# Shaping a minibinder against an SRPBCC domain-containing protein

The target is a bacterial SRPBCC domain-containing protein.

Target sequence: MDSSRQAMAVELERMIKAPASRIWAIISSEDGMRSWLGPRTFEAQPGGRVLFDVTHDGTRWLMFGNVLELTPLQRICFSWQEFDTGTLIAWPEPTVISISLAEQETGCMVRLSHTGFEKLPDAARELEGYVTGWTSRDVLAGLAALAEQS

Starting binder: QPPKNEMYLTAEQLKSFLSYLQEISEEDADSEDENELVIKVKAKKDEDGEKRYRVSAERVPRSEVKKSSKVPEFIESDDEDEVEFVVALSN

Folding the sequences together gives this model.
Amino acid sequence: MDSSRQAMAVELERMIKAPASRIWAIISSEDGMRSWLGPRTFEAQPGGRVLFDVTHDGTRWLMFGNVLELTPLQRICFSWQEFDTGTLIAWPEPTVISISLAEQETGCMVRLSHTGFEKLPDAARELEGYVTGWTSRDVLAGLAALAEQS
Amino acid sequence: QPPKNEMYLTAEQLKSFLSYLQEISEEDADSEDENELVIKVKAKKDEDGEKRYRVSAERVPRSEVKKSSKVPEFIESDDEDEVEFVVALSN
Repeated sequence: MDSSRQAMAVELERMIKAPASRIWAIISSEDGMRSWLGPRTFEAQPGGRVLFDVTHDGTRWLMFGNVLELTPLQRICFSWQEFDTGTLIAWPEPTVISISLAEQETGCMVRLSHTGFEKLPDAARELEGYVTGWTSRDVLAGLAALAEQS
Repeated sequence: QPPKNEMYLTAEQLKSFLSYLQEISEEDADSEDENELVIKVKAKKDEDGEKRYRVSAERVPRSEVKKSSKVPEFIESDDEDEVEFVVALSN
């Protein structure tokens, strides 16, 4: 039974009341991404470096990767791999985050997907953590708040 | 199941990872943390014959660090030997 492909992803979507160009300007720039998701490093070009450096519950986490695709006004994809500096536990391989835009008459449909957990040890636990993390932070609402302002 | 504290990176991923560590170590060099991170890198081949780099980390007291070095920009990859270097990385 190969139905688990859909279950091994986090999928979020939101209609944002802003043109694709404004949303793109946020997600395709270091300053825009810093304001939205807060990376330490985000080189907005194919192959560019991606680094998040965050402290949660007294533990410093590094989430790192590279930009895999940057198609103007349509899609940005980057890889995502964890390193817990406290426990020294690391993901052996990366996952992928993809953000896509589809402009519509009344705004822009934005989709975020996070895939690739099946390659990780304890894949179900890692996926559950990110389902919870992306959902509880309501990250696309945060993007909407930025994009729907002037 | 691979061990929990090992990463298996391509050469391109390793280069990026080393650059991240260099940035962080430059900022954390004045840390009062009593420990440092020893990064170990060893080249290996996967089942398809593609070169990978096994990367792991160990936290050691500063008093036990045998050398202090900057993060290398490159790892010479043809040796069987494990390459080690030390990173200032405050928690």

Every structure and binding outcome here comes from prediction rather than measurement.

## The first helix and neighboring strands

Problem: After K4M, S19Q, I24V and A57N, is the binder predicted to bind more or less avidly?

Solution: Far less avidly, it seems. On the binder's first helix, Gln19 touches target Arg49 without the hydrogen bond Ser19 makes, and the shorter Val24 meets target Arg40 instead of Leu62. On its third strand, polar Asn57 lies against the target's greasy Phe83 and Leu88, plausibly a poor match. The start remains the running best.

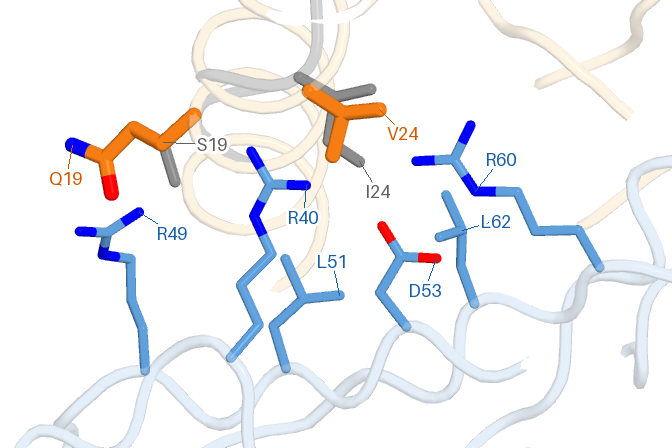
I24V and S19Q near target Arg40, Arg49 and Leu62, with old side chains gray, new ones orange and target residues blue. Only one of the repeated predictions is pictured each time, with dashes for its possible hydrogen bonds; some don't hold up in repeat predictions, and the text doesn't count them.

Problem: Are S19D, E23R, E27W and L37V tolerated without loss of affinity?

Solution: No, predicted affinity falls. Binder Glu23 and Glu27 form salt bridges with target Arg49 and Arg40, respectively. Their replacements put a like charge beside Arg49 and offer Arg40 only packing, which probably contributes. The binder's smaller Val37 also loses target Phe83.

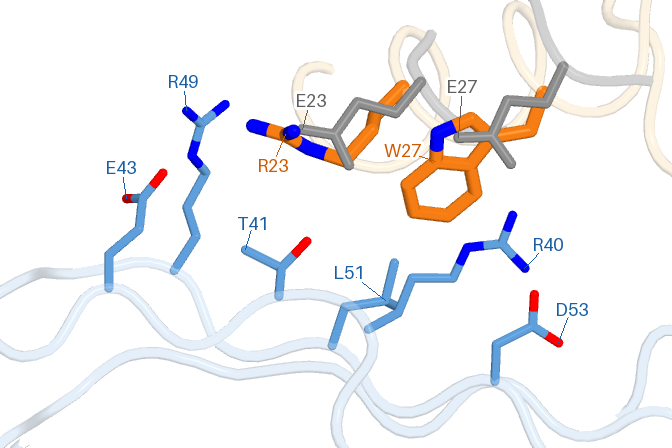
E23R and E27W near target Arg40 and Arg49.

Problem: Can the design with F17S, A57E and L89M out-bind the running best?

Solution: No, it is predicted to fall far short. No reliable complex emerges, so only the old contacts offer clues. Binder Phe17 rests on target Phe64, and binder Ala57 on target Phe83 and Leu88. Removing a ring and adding a charge could each spoil this hydrophobic patch.

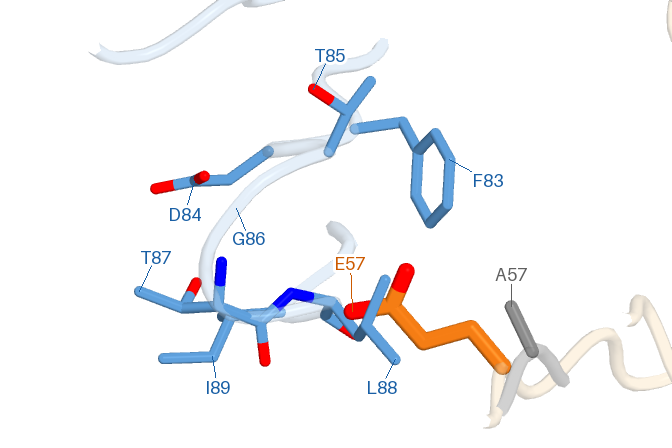
A57E, laid onto the earlier design's pose, near target Phe83 and Leu88.

Problem: Is the design with Y8W, Q13N, E23K and S90A predicted to be the better binder?

Solution: No, it is predicted to be worse. Binder Lys23 cannot keep the salt bridge to target Arg49, and Trp8, on the binder's first strand, loses the backbone hydrogen bond to target Pro92. Charge reversal at position 23 again accompanies a loss, though never in isolation.

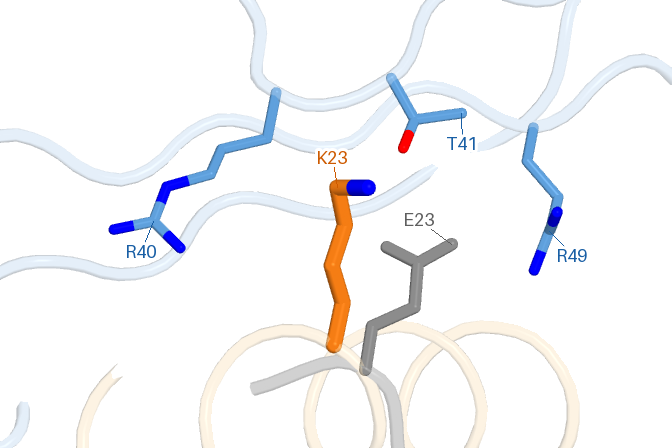
E23K near target Arg40, Thr41 and Arg49.

Problem: Predict the consequence of L9I, I24L and E58Q for target engagement.

Solution: Weaker engagement is predicted. Binder Leu24 keeps target Leu62 and adds Arg40, while binder positions 9 and 58 remain peripheral. Elsewhere, binder Tyr8 stops packing against target Pro92, and binder Asn91 loses its hydrogen bond to target Arg60. These shifts reveal no clear culprit.

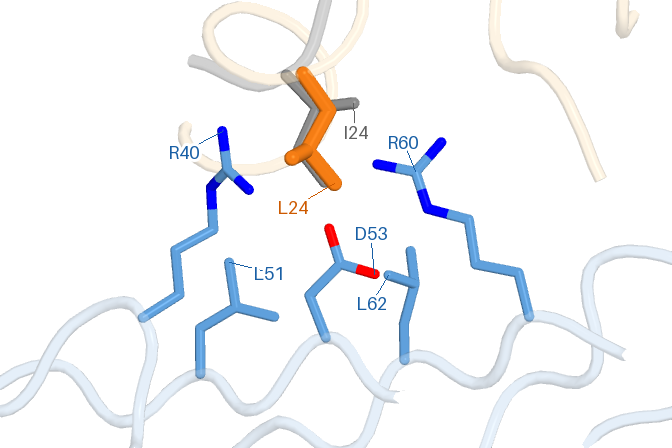
I24L near target Arg40, Leu51 and Leu62.

## The first strand, loops and helix face

Problem: Are N5T, S16E, E27D and L89F likely to make the binder stickier toward the target?

Solution: No, it is expected to be less sticky. Binder Glu16 and Asp27 preserve the polar links to target Asn66 and Arg40, and binder Thr5 meets target Ala90 instead of Leu88. The cost may lie in the binder's tail, where Phe89 has no lasting contact and Ser90 and Asn91 lose their hydrogen bonds to target Arg60.

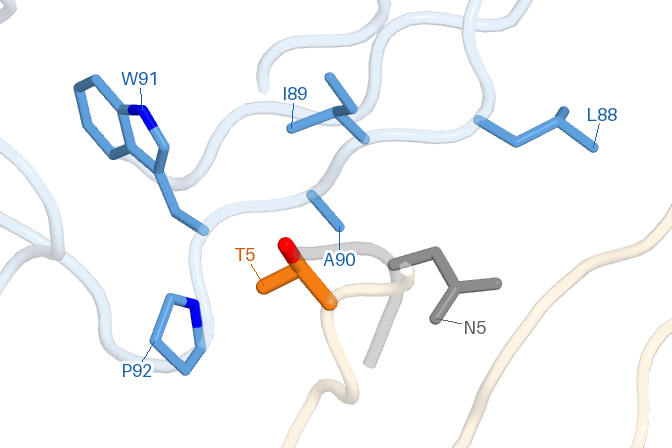
N5T near target Leu88, Ile89 and Ala90.

Problem: After M7Q, F17L and R59E, is binding predicted to be more or less avid?

Solution: Much less avid, it seems, with no dependable bound arrangement. In the running best, binder Met7 and Phe17 both cover target Phe64, while binder Arg59 donates a hydrogen bond to the backbone of target Thr85. Glutamate cannot do that, and the other changes may leave Phe64 poorly covered.

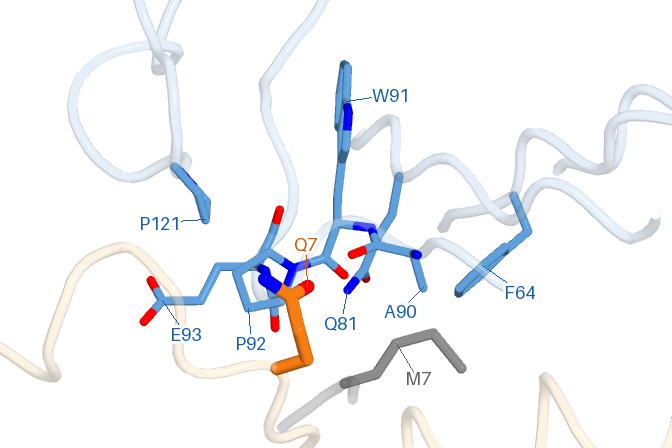
M7Q, laid onto the earlier design's pose, near target Phe64 and Ala90.

Problem: Does the binder tolerate Y8I, L9S, D28Q and S90E without losing affinity?

Solution: No, predicted affinity drops sharply. Binder Ile8 loses the backbone hydrogen bond to target Pro92. Target Arg60 loses its salt bridge when binder Asp28 becomes neutral, along with its hydrogen bonds to the tail. Loosening separate anchors together may explain the large drop.

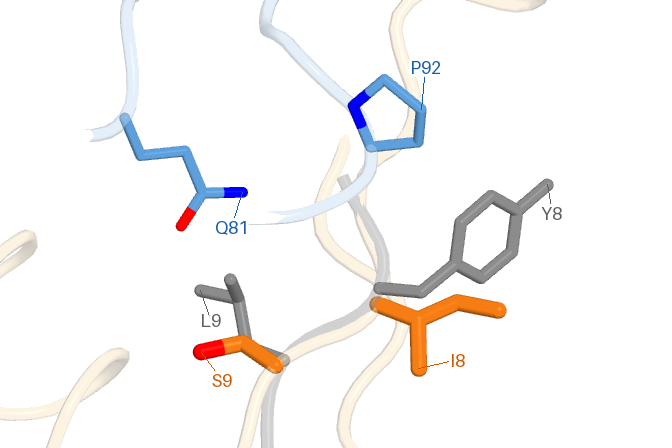
Y8I and L9S near target Gln81 and Pro92.

Problem: Can the design with K4R, Y8F and Y20D out-bind the running best?

Solution: Yes, it is predicted to. On the binder's helix, Asp20 trades tyrosine's broad packing and hydrogen bonds for a salt bridge with target Arg49, while still touching Leu51. Binder Arg4 gains a backbone hydrogen bond with target Ala90, and binder Phe8 keeps the Pro92 contacts without a hydroxyl. No change can be credited alone, and all three carry forward in the new running best.

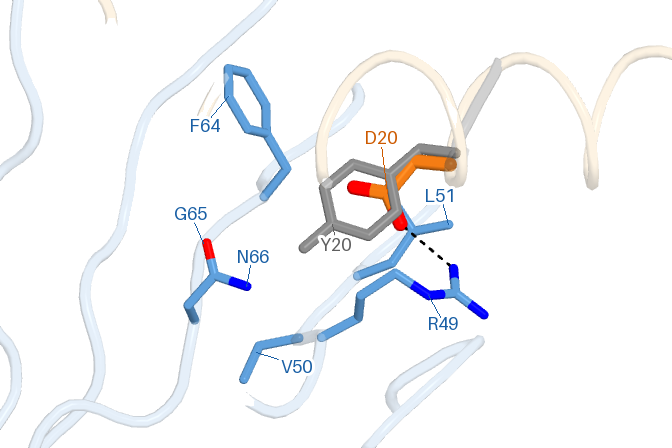
Y20D near target Arg49, Leu51 and Phe64.

Problem: Is the design with M7N, F8H, F17H and E58N predicted to bind better?

Solution: No, it is predicted to be far worse, and its placement on the target is uncertain. Binder Met7, Phe8 and Phe17 supply nonpolar surface to target Phe64, Ala90 and Pro92. Their more polar replacements probably gain too little from leaving water for that patch.

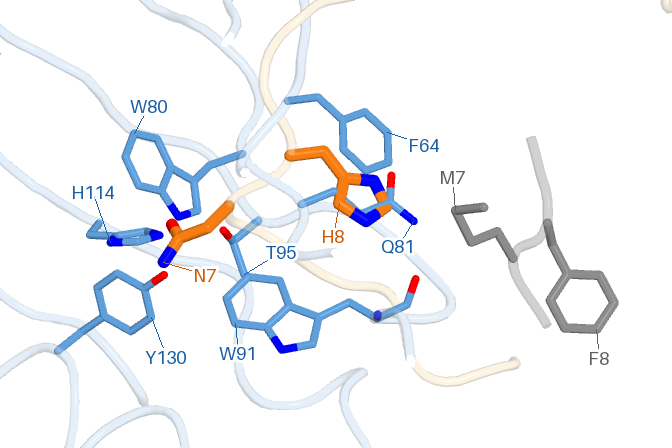
M7N and F8H, laid onto the earlier design's pose, near target Phe64, Gln81 and Trp91.

## The tail and the helix's far end

Problem: Predict how R4S, E6D, R59Q and L89V affect target engagement.

Solution: Essentially no change is predicted. Binder positions 4 and 59 lose their hydrogen bonds to target Ala90 and Thr85, and binder Val89 only grazes the target. These contacts appear dispensable here, which cautions against crediting Arg4 for the earlier gain. The running best stays.

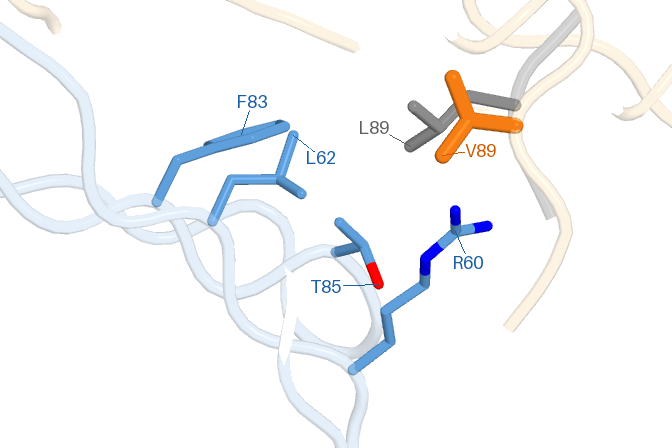
L89V near target Arg60 and Thr85.

Problem: Are N5L, I24E and N91L likely to make the binder stickier?

Solution: No, it is expected to be much less sticky, and no trustworthy complex is found. Binder Ile24 nestles against target Arg40, Leu51 and Leu62. Despite the nearby arginine, burying glutamate against leucines is probably costly, although the changes in the binder's terminal loops may also matter.

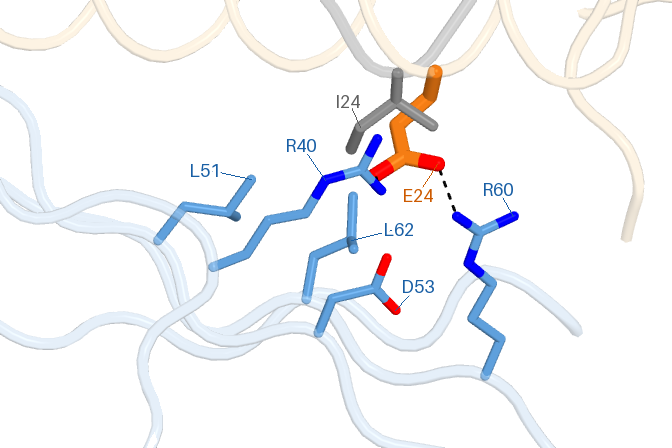
I24E near target Arg40, Leu51 and Leu62.

Problem: After D20H, D28E and S90P, does the binder bind more or less avidly?

Solution: Apparently neither; predicted binding looks unchanged. Binder His20 replaces the salt bridge to target Arg49 with packing and a hydrogen bond to the backbone of target Val50. Binder Glu28 pairs with target Arg40 and Arg60 but approaches the like-charged Asp53, while binder Pro90 keeps the backbone bond to Arg60. Gains and losses may cancel, and the running best stands.

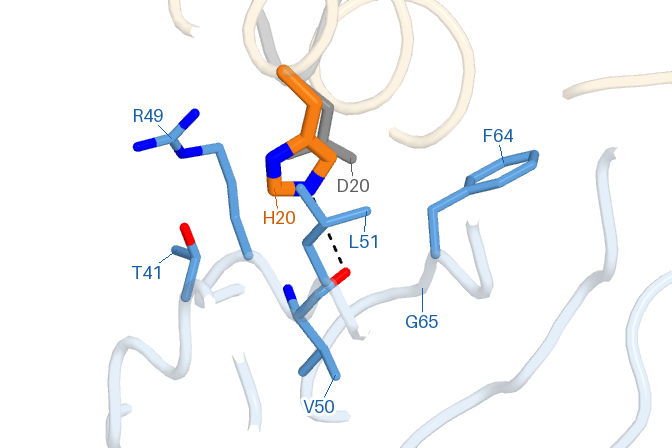
D20H near target Thr41, Arg49, Val50 and Leu51.

## Along the helix to the first strand

Problem: Are E6T, E12L, I24L and D28E tolerated without loss of affinity?

Solution: Yes, and predicted affinity even improves. Binder Leu12 settles against target Asn66, where Glu12 has no lasting contact. Binder Leu24 keeps target Leu51 and Leu62, binder Glu28 keeps the Arg60 salt bridge, and binder Ser90 adds a hydrogen bond to that arginine. I24L and D28E each appear earlier in designs that bring no gain, so Leu12 or the combination may be responsible. All four changes carry forward.

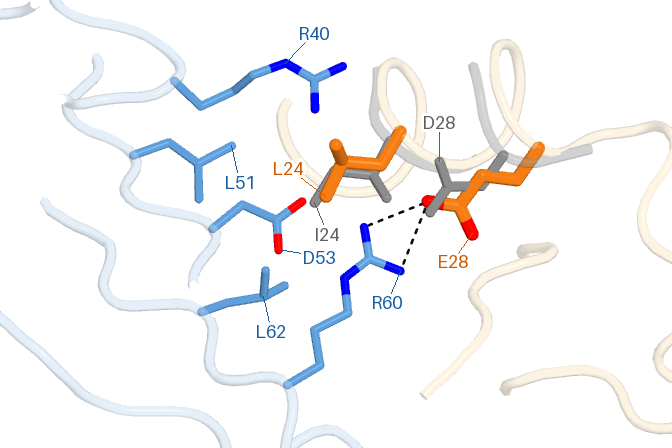
I24L and D28E near target Leu51, Arg60 and Leu62.

Problem: Can the design with L9F, A11P and K44I out-bind the running best?

Solution: No, the prediction is about a tie. Binder Phe9 reaches target Phe64, but binder Phe17 loses target Phe83, perhaps an even trade. Binder positions 11 and 44 make no persistent target contact before or after. These changes are not kept.

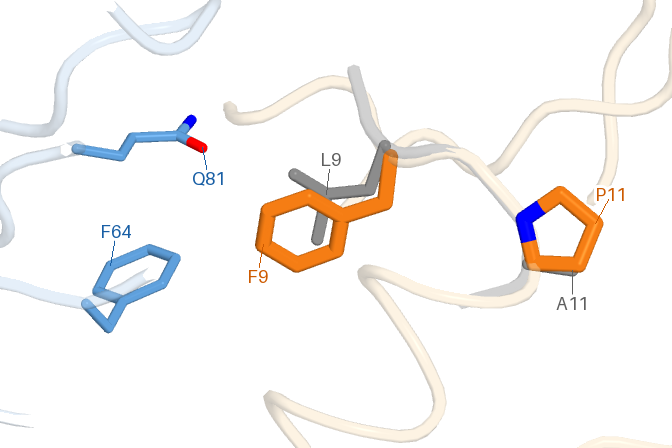
L9F and A11P, shown with target Phe64 and Gln81.

## The whole interface

The best design overall carries K4R, E6T, Y8F, E12L, Y20D, I24L and D28E. It is predicted to bind better than the start, with a confidently modelled interface.

Final binder: QPPRNTMFLTALQLKSFLSDLQELSEEEADSEDENELVIKVKAKKDEDGEKRYRVSAERVPRSEVKKSSKVPEFIESDDEDEVEFVVALSN

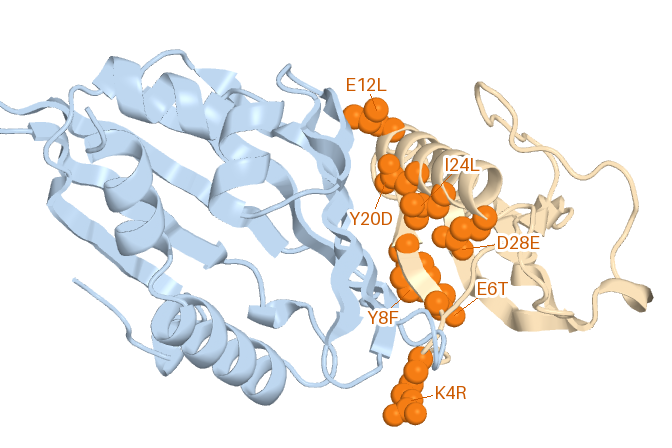
The final complex, with the target pale blue, the binder pale orange and side chains that differ from the start as orange spheres.

The predictions favor a nonpolar center. Binder Met7, Phe17, Leu37 and Ala57 cover the target's Phe64, Phe83, Leu88 and Ala90, and phenylalanine or tyrosine at binder position 8 sits against target Pro92. Isoleucine or leucine at binder position 24 suits target Leu51 and Leu62, and leucine at 12 may usefully extend the contact.

Beside this center, they favor an acidic helix face, with binder positions 23, 27 and 28 pairing with target Arg49, Arg40 and Arg60, respectively. Aspartate at binder position 20 fits that pattern, though a design with histidine there does about as well. Binder positions 4 and 89 appear more forgiving.

Because the changes always come in groups, the cautions are inferences: avoid positive charge at binder position 23, loss of the acids at 27 and 28, and polar or charged side chains at 7, 17, 24 and 57.